A phenylalanine on one of the target's strands, surrounded by other aromatic residues and glycine-rich loops, marked the site for this 63-residue minibinder. The target was a C-type lysozyme inhibitor domain-containing protein from Paracoccaceae. All structures and outcomes described here were computed, and none was confirmed by experiment.

Target sequence: MRYLLLSLLLATPALAESQRDGFTCAVLRSCDLQGTCTEGGEGFDLAFLGGGLEVAMNGDHLSPVYDGVLQTAAWESAGRIYQLRFTGDGAGLLTASPVEGSADEAALMTIHCSPE

Starting binder: SSRAAFFNFLVDFVNEVNRNPGDKESFERFRERSIAEFEAIGDEAVLQKVKKILERRREALNQ

Folding the sequences together gives this model.
């Protein structure tokens, strides 16, 4: 019983919870390699967490690879590799390409991220 | 807008942490610049969020 009380006293880090900043990222336009573009598309969630990024996409919750010099995030979801570059003011460029298969299935998207 | 500035700050913060992970001097310059920017914008609620994020990182660097 004494050890449970001591553990509770050591486990009061309520301040850590305030660092998550979440955004909903919408696809504004998606273009394929044949030059066909559509407006809209399936979006994803993005969160900033303690100097890192988290992405929620296709039911996956992911920590992207991030390069601070190239300012590019990359991840895999549902058989596609995604690369995201922020272009300022909530806007970004997102590419998607298949992990396997034809590069003809690649897409280039413009996105905009808004607070949750 | 202050919303757009805050998003840009979050991106810049991730870049600073990943580009200069243990550099206290680089972080302090980033912190000072960020606070000055948001003081000039004048959105007090956003300024306090920015200060909170920066203070937590500063504490982590001193541990």
């Amino acid at each position: 019983m004494r050890y449970l009380l001591l553990s509770l006293l050591l486990a009061t880090p309520a301040l850590a919870e305030s660092q998550r900043d979440g955004f909903t990222c919408a696809v504004l336009r998606s273009c394929d390699l044949q030059g066909t573009c559509t407006e809209g598309g399936e979006g994803f969630d993005l969160a900033f967490l303690g100097g890192g990024l988290e992405v929620a996409m296709n039911g996956d919750h992911l920590s992207p690879v991030y390069d601070g010099v190239l300012q590019t995030a990359a991840w895999e979801s549902a058989g596609r590799i995604y690369q995201l570059r922020f272009t300022g003011d909530g806007a970004g460029l997102l590419t998607a390409s298949p992990v396997e298969g034809s590069a003809d299935e690649a897409a280039l998207m413009t996105i905009h991220c808004s607070p949750e | 807008s202050s919303r757009a500035a805050f998003f840009n700050f979050l991106v810049d913060f991730v870049n600073e942490v990943n580009r200069n992970p243990g550099d206290k001097e680089s972080f302090e310059r980033f912190r000072e610049r960020s606070i000055a920017e948001f003081e000039a914008i004048g959105d007090e609620a956003v300024l306090q969020k920015v200060k909170k994020i920066l203070e937590r990182r500063r504490e982590a660097l001193n541990q």

That phenylalanine was the target's F48, which formed a hydrophobic patch with F23 and F86. The binder's first helix lay across it, presenting F7, L10, V11 and V14, while K49 on its third helix made a salt bridge with the target's D21. Each step made one substitution in the best design so far and was compared with it.

When N18H was modeled, the complex with the target was stabilized. Like the asparagine, the histidine on the first helix hydrogen-bonded to the backbone of the target's G51 and rested against Y66. The contacts did not explain the gain, though a flat ring may suit a neighboring tyrosine. H18 was carried forward.

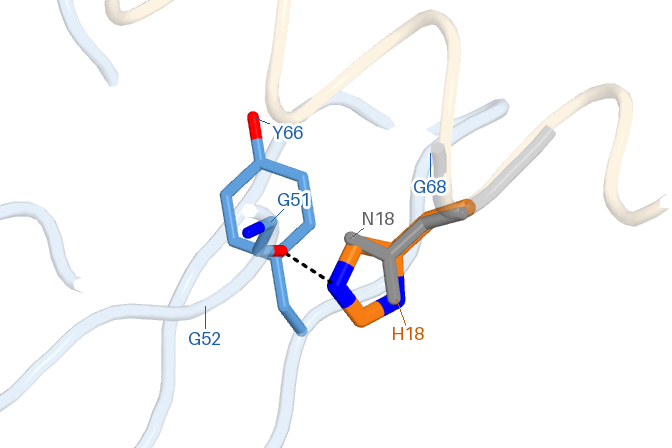
N18H beside the target's G51 and Y66, with the old side chain gray, the new one orange and target residues blue. Each close-up shows one of several predicted models, with close polar atoms joined by dashes; a bond that most other predictions lack is treated as absent in the text.

If L10F were made, binding would probably be severely compromised. The leucine had nestled among the target's D21, F23 and F48, and with phenylalanine the binder could not be placed reliably. A larger, rigid ring may not have fitted there, and L10 stayed.

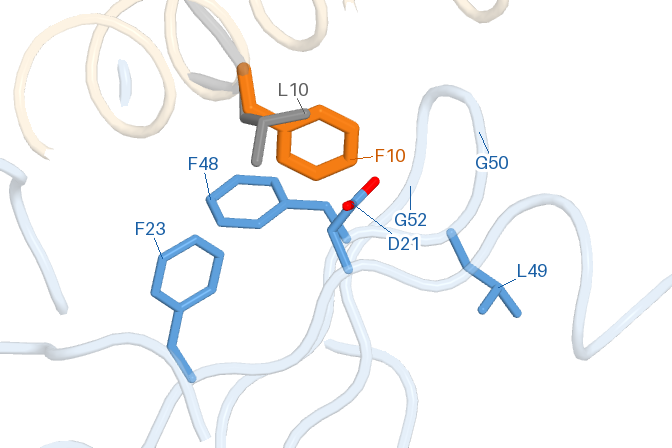
L10F laid onto the earlier pose, near the target's D21, F23 and F48.

Consider F7V, which greatly worsened predicted binding. The phenylalanine had reached into a hollow lined by the target's F23, L46, F48, F86, G90 and C113. The variant had no trustworthy bound structure, but valine was presumably too short to fill that space.

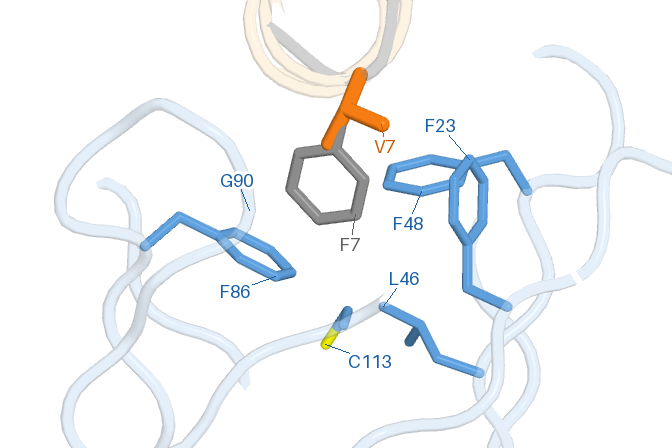
F7V laid onto the earlier pose, among the target's F23, F48, F86 and C113.

When F6G was modeled, the complex was strongly destabilized. The ring had leaned on the target's D21, and without it the binding arrangement became uncertain. Glycine both removes the side chain and tends to loosen a helix, and either could have contributed.

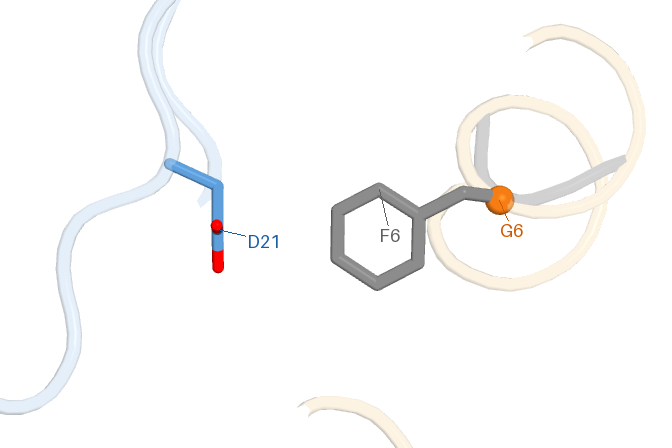
F6G laid onto the earlier pose, beside the target's D21.

If V17H were made, binding would probably be much weaker. Valine and histidine both touched the target's G51, so the contacts offered no explanation. Possibly a bulkier, more polar side chain sat poorly against that loop. V17 was retained.

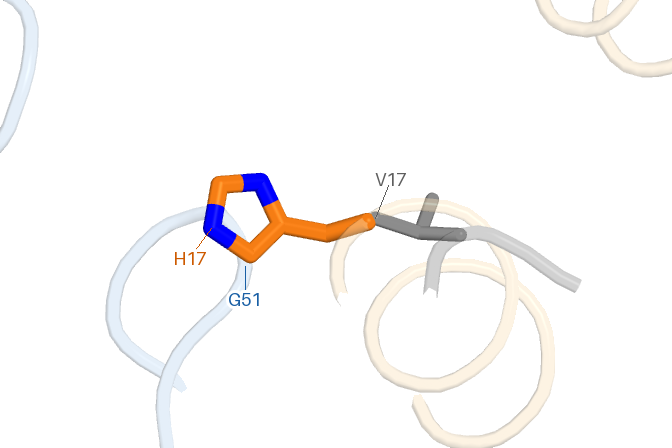
V17H next to the target's G51.

Consider F6L, which worsened predicted binding. The leucine lost the phenylalanine's contact with the target's D21 and found no lasting replacement. Because leucine is hydrophobic and forms helices readily, this suggested that the ring's shape or reach mattered too.

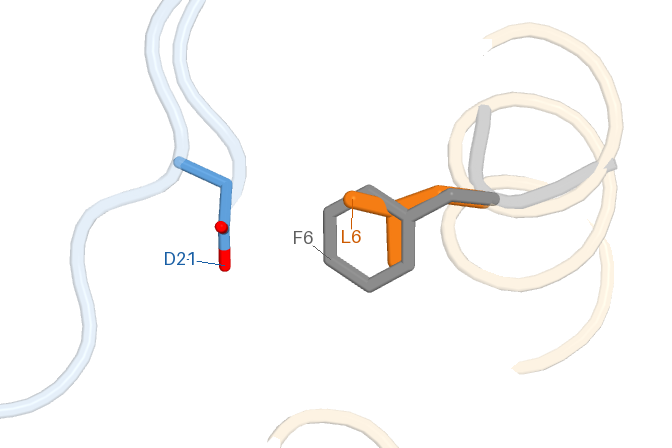
F6L near the target's D21.

When F7I was modeled, the complex was badly destabilized. As with valine, no dependable placement emerged to replace the phenylalanine's fit against the target's F23, F48 and F86. Both replacements branch close to the backbone, and hydrophobicity alone apparently could not stand in for a broad ring. F7 stayed.

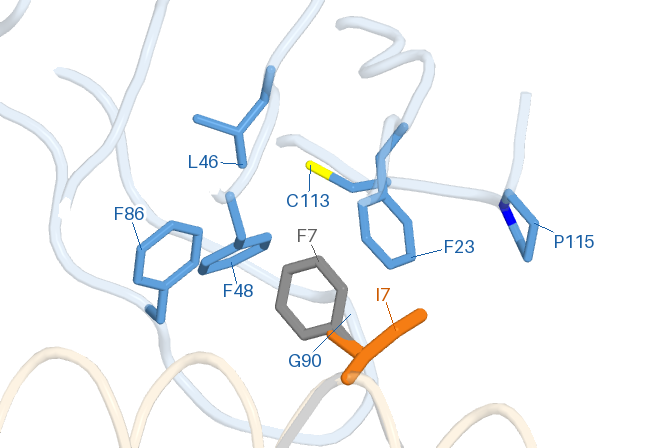
F7I laid onto the earlier pose, among the target's F23, F48, F86 and C113.

If H18R were made, binding would probably suffer greatly. The histidine had bonded to the target's G51 backbone while touching Y66, and the arginine variant had no clear way of binding. Arginine can also donate hydrogen bonds, but it may have been too long, or its charge unwelcome, where compact asparagine and histidine fitted.

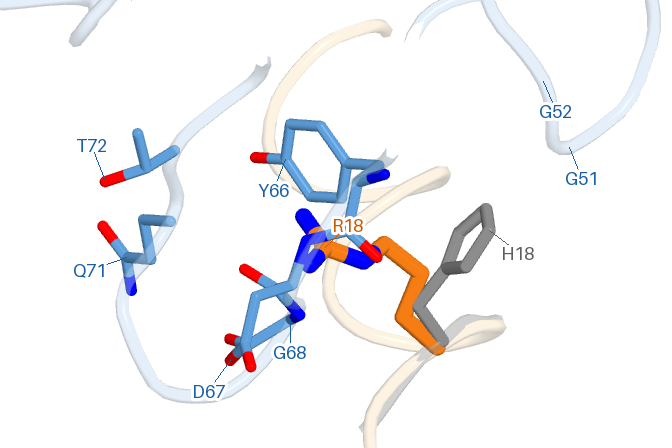
H18R laid onto the earlier pose, near the target's G51 and Y66.

Consider V14I, which lowered predicted binding. The isoleucine met the same target residues as valine, F48, G51 and Y66, while on the third helix the binder's R56 lost touch with the target's Q19. The extra carbon may have nudged the binder out of a close fit, so V14 remained.

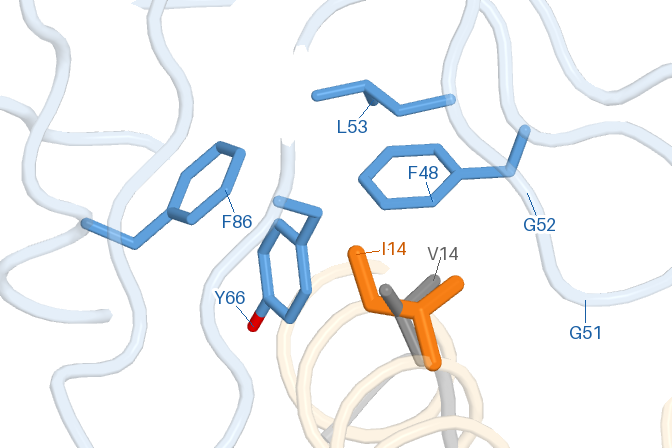
V14I against the target's F48, G51 and Y66.

When N8F was modeled, the complex was sharply destabilized. The asparagine had hydrogen-bonded to both the backbone and the side chain of the target's D89. The variant's position was doubtful, but a phenyl ring can make neither bond and probably brought unwanted bulk to this polar loop.

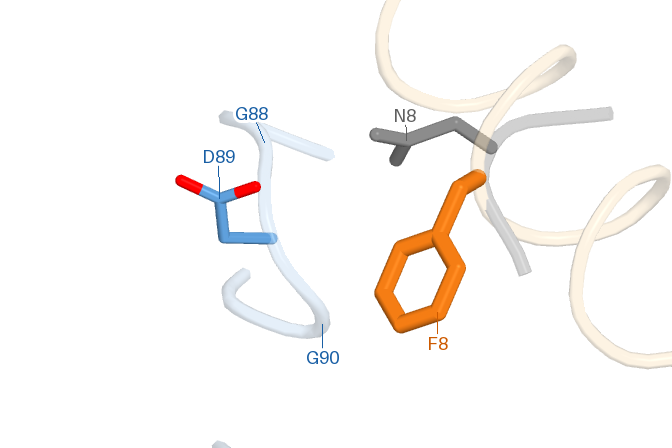
N8F beside the target's G88, D89 and G90.

If F6Y were made, binding would probably be improved. The tyrosine kept the ring against the target's D21 and added hydrogen bonds to Q19 and D21. Elsewhere, the binder's K52 gained a salt bridge with the target's E17, and the binder's R56 lost contact with Q19. Given the glycine and leucine results, this position seemed to favor a ring, preferably with a hydroxyl for its polar neighbors. Y6 joined H18 in the best design so far.

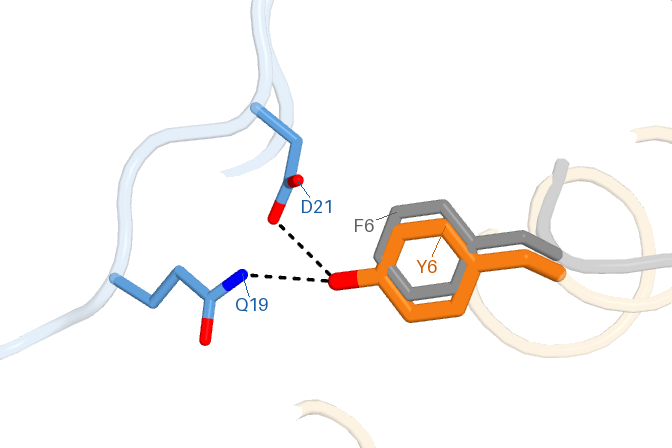
F6Y with the target's Q19 and D21.

Consider R19Y, which greatly reduced predicted binding. The arginine, near the end of the first helix, had lain along the target's G68 and V69, and the tyrosine variant could not be positioned with confidence. A flexible side chain may follow that loop better than a stiff ring, though these modest contacts hardly explained so large a loss.

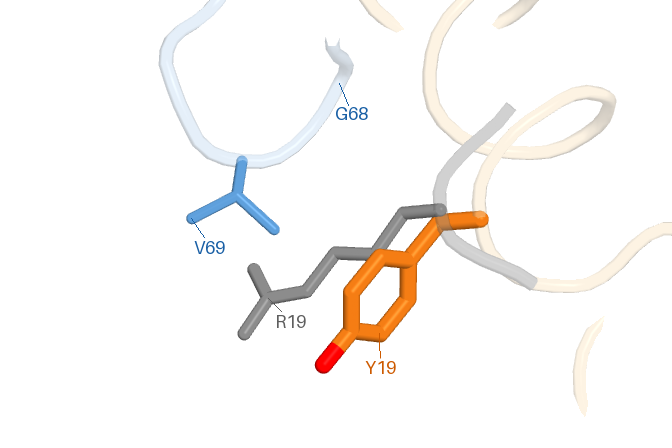
R19Y beside the target's G68 and V69.

When N15Y was modeled, the complex was heavily destabilized. The tyrosine still touched the target's Y66 and Q71, but traded the asparagine's hydrogen bond to Y66 for one to the Q71 backbone. That lost bond, or the added bulk, may have been responsible. N15 was kept.

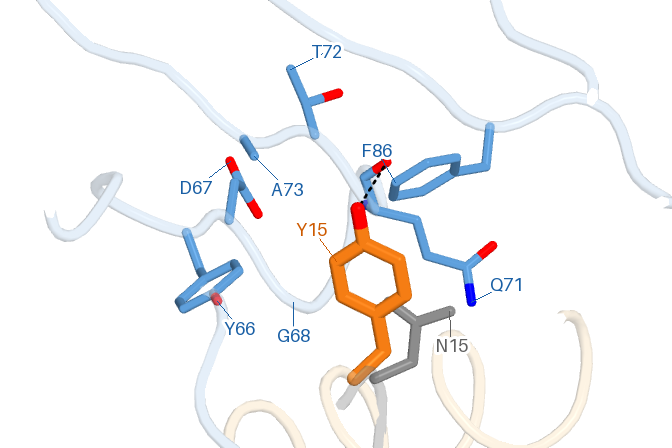
N15Y near the target's Y66 and Q71.

If K52R were made, binding would probably be about the same. The lysine's salt bridge with the target's E17 disappeared, and the arginine only grazed Q19. The bridge therefore seemed to contribute little, as is common for exposed charge pairs. The lysine stayed.

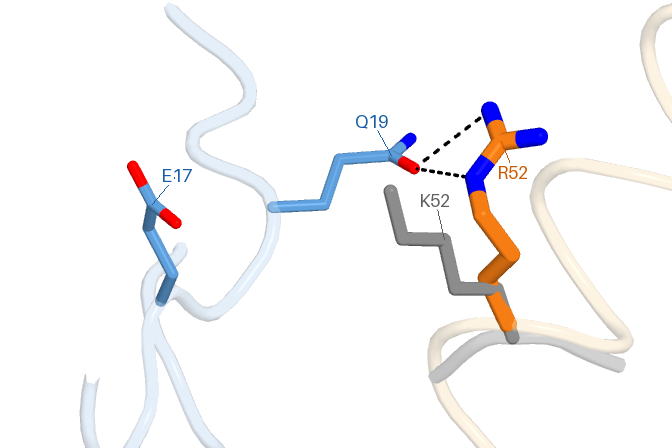
K52R near the target's E17 and Q19.

Consider N8D, which left predicted binding essentially unchanged. The aspartate kept the hydrogen bond to the target's D89 backbone and touched G88, but the bond to the D89 side chain gave way to a close approach of like charges. The binder's K52 also lost its bridge to the target's E17. Set beside N8F, this suggested that small size and the backbone bond mattered more than charge. N8 was retained.

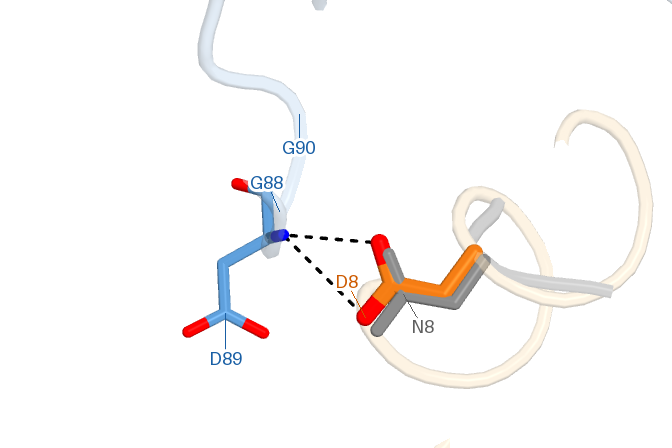
N8D beside the target's G88, D89 and G90.

When R56E was modeled, the complex was stabilized. The arginine had touched the target's A16 and S18, hydrogen-bonding to S18 and to the backbones of A16 and E17. The glutamate lay against S18 and bonded to the Q19 backbone instead, while the binder's K52 exchanged its bridge to E17 for contact with Q19. A carboxylate can accept a hydrogen bond from a backbone NH and may have been more comfortable near the binder's own lysines, but the cause of the gain was uncertain. E56 was carried forward.

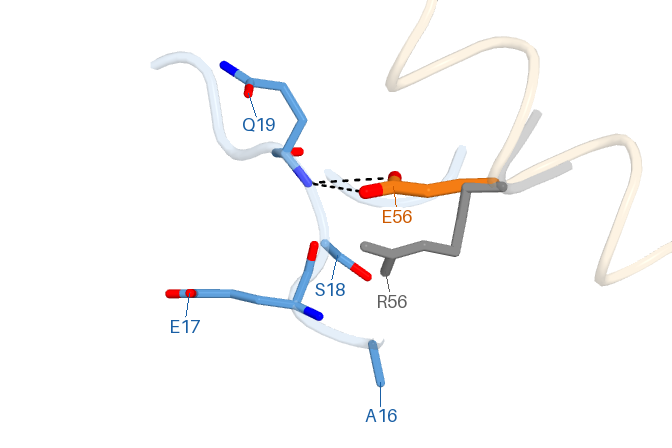
R56E along the target's A16, E17, S18 and Q19.

If R3K were made, binding would probably be untouched. The arginine, near the start of the first helix, had only brushed the target's P115, and the lysine made no persistent contact. There was apparently little to lose at this edge, and R3 stayed.

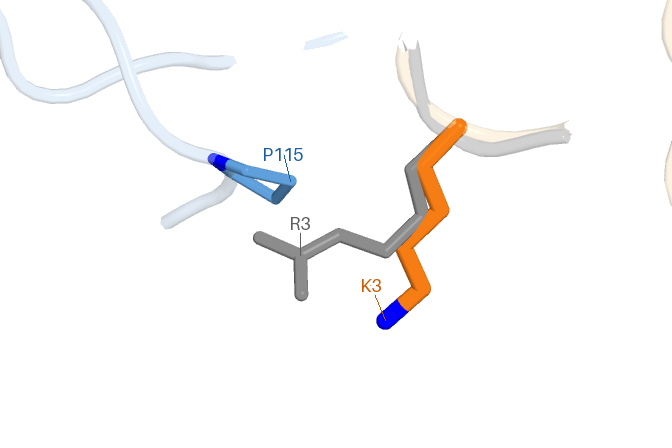
R3K near the target's P115.

The best design overall carried F6Y+N18H+R56E. It was predicted to bind far better than the starting design, and its interface was modeled with confidence.

Final binder: SSRAAYFNFLVDFVNEVHRNPGDKESFERFRERSIAEFEAIGDEAVLQKVKKILEERREALNQ

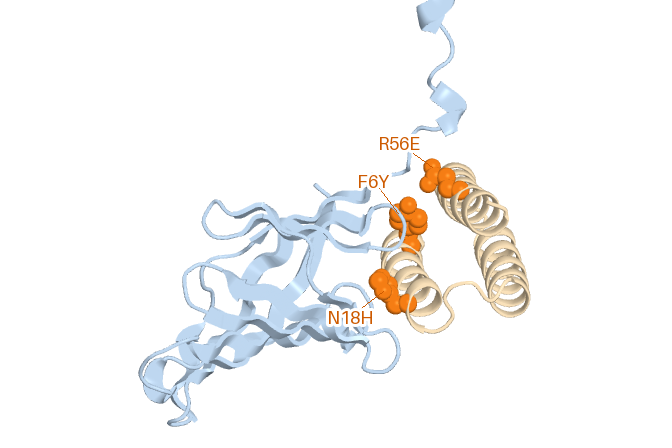
The whole final complex, with the target pale blue, the binder pale orange and the side chains that differ from the start as orange spheres.

For this target, the predictions favored a helix fitted closely to the patch around F48. On the binder, that meant phenylalanine at position 7 to fill the hollow by the target's F23, F86 and C113, with leucine at 10 and valine at 14 and 17. Smaller branched residues at 7 and larger ones at 10, 14 or 17 were disfavored. The binder's V11, F13 and K49 also contacted the target but were never varied.

Around that core, the predictions favored well-sized polar groups on the binder: tyrosine at 6 for the target's D21, asparagine or aspartate at 8 for the D89 backbone, asparagine at 15 for Y66, histidine at 18 for the G51 backbone, and glutamate at 56 for the Q19 backbone. Arginine was preferred to tyrosine at 19, whereas lysine and arginine were interchangeable at 3 and 52. The changes to avoid, by these predictions, were removing the ring at 6, placing large rings at 8 or 15, and putting a long, charged arginine at 18.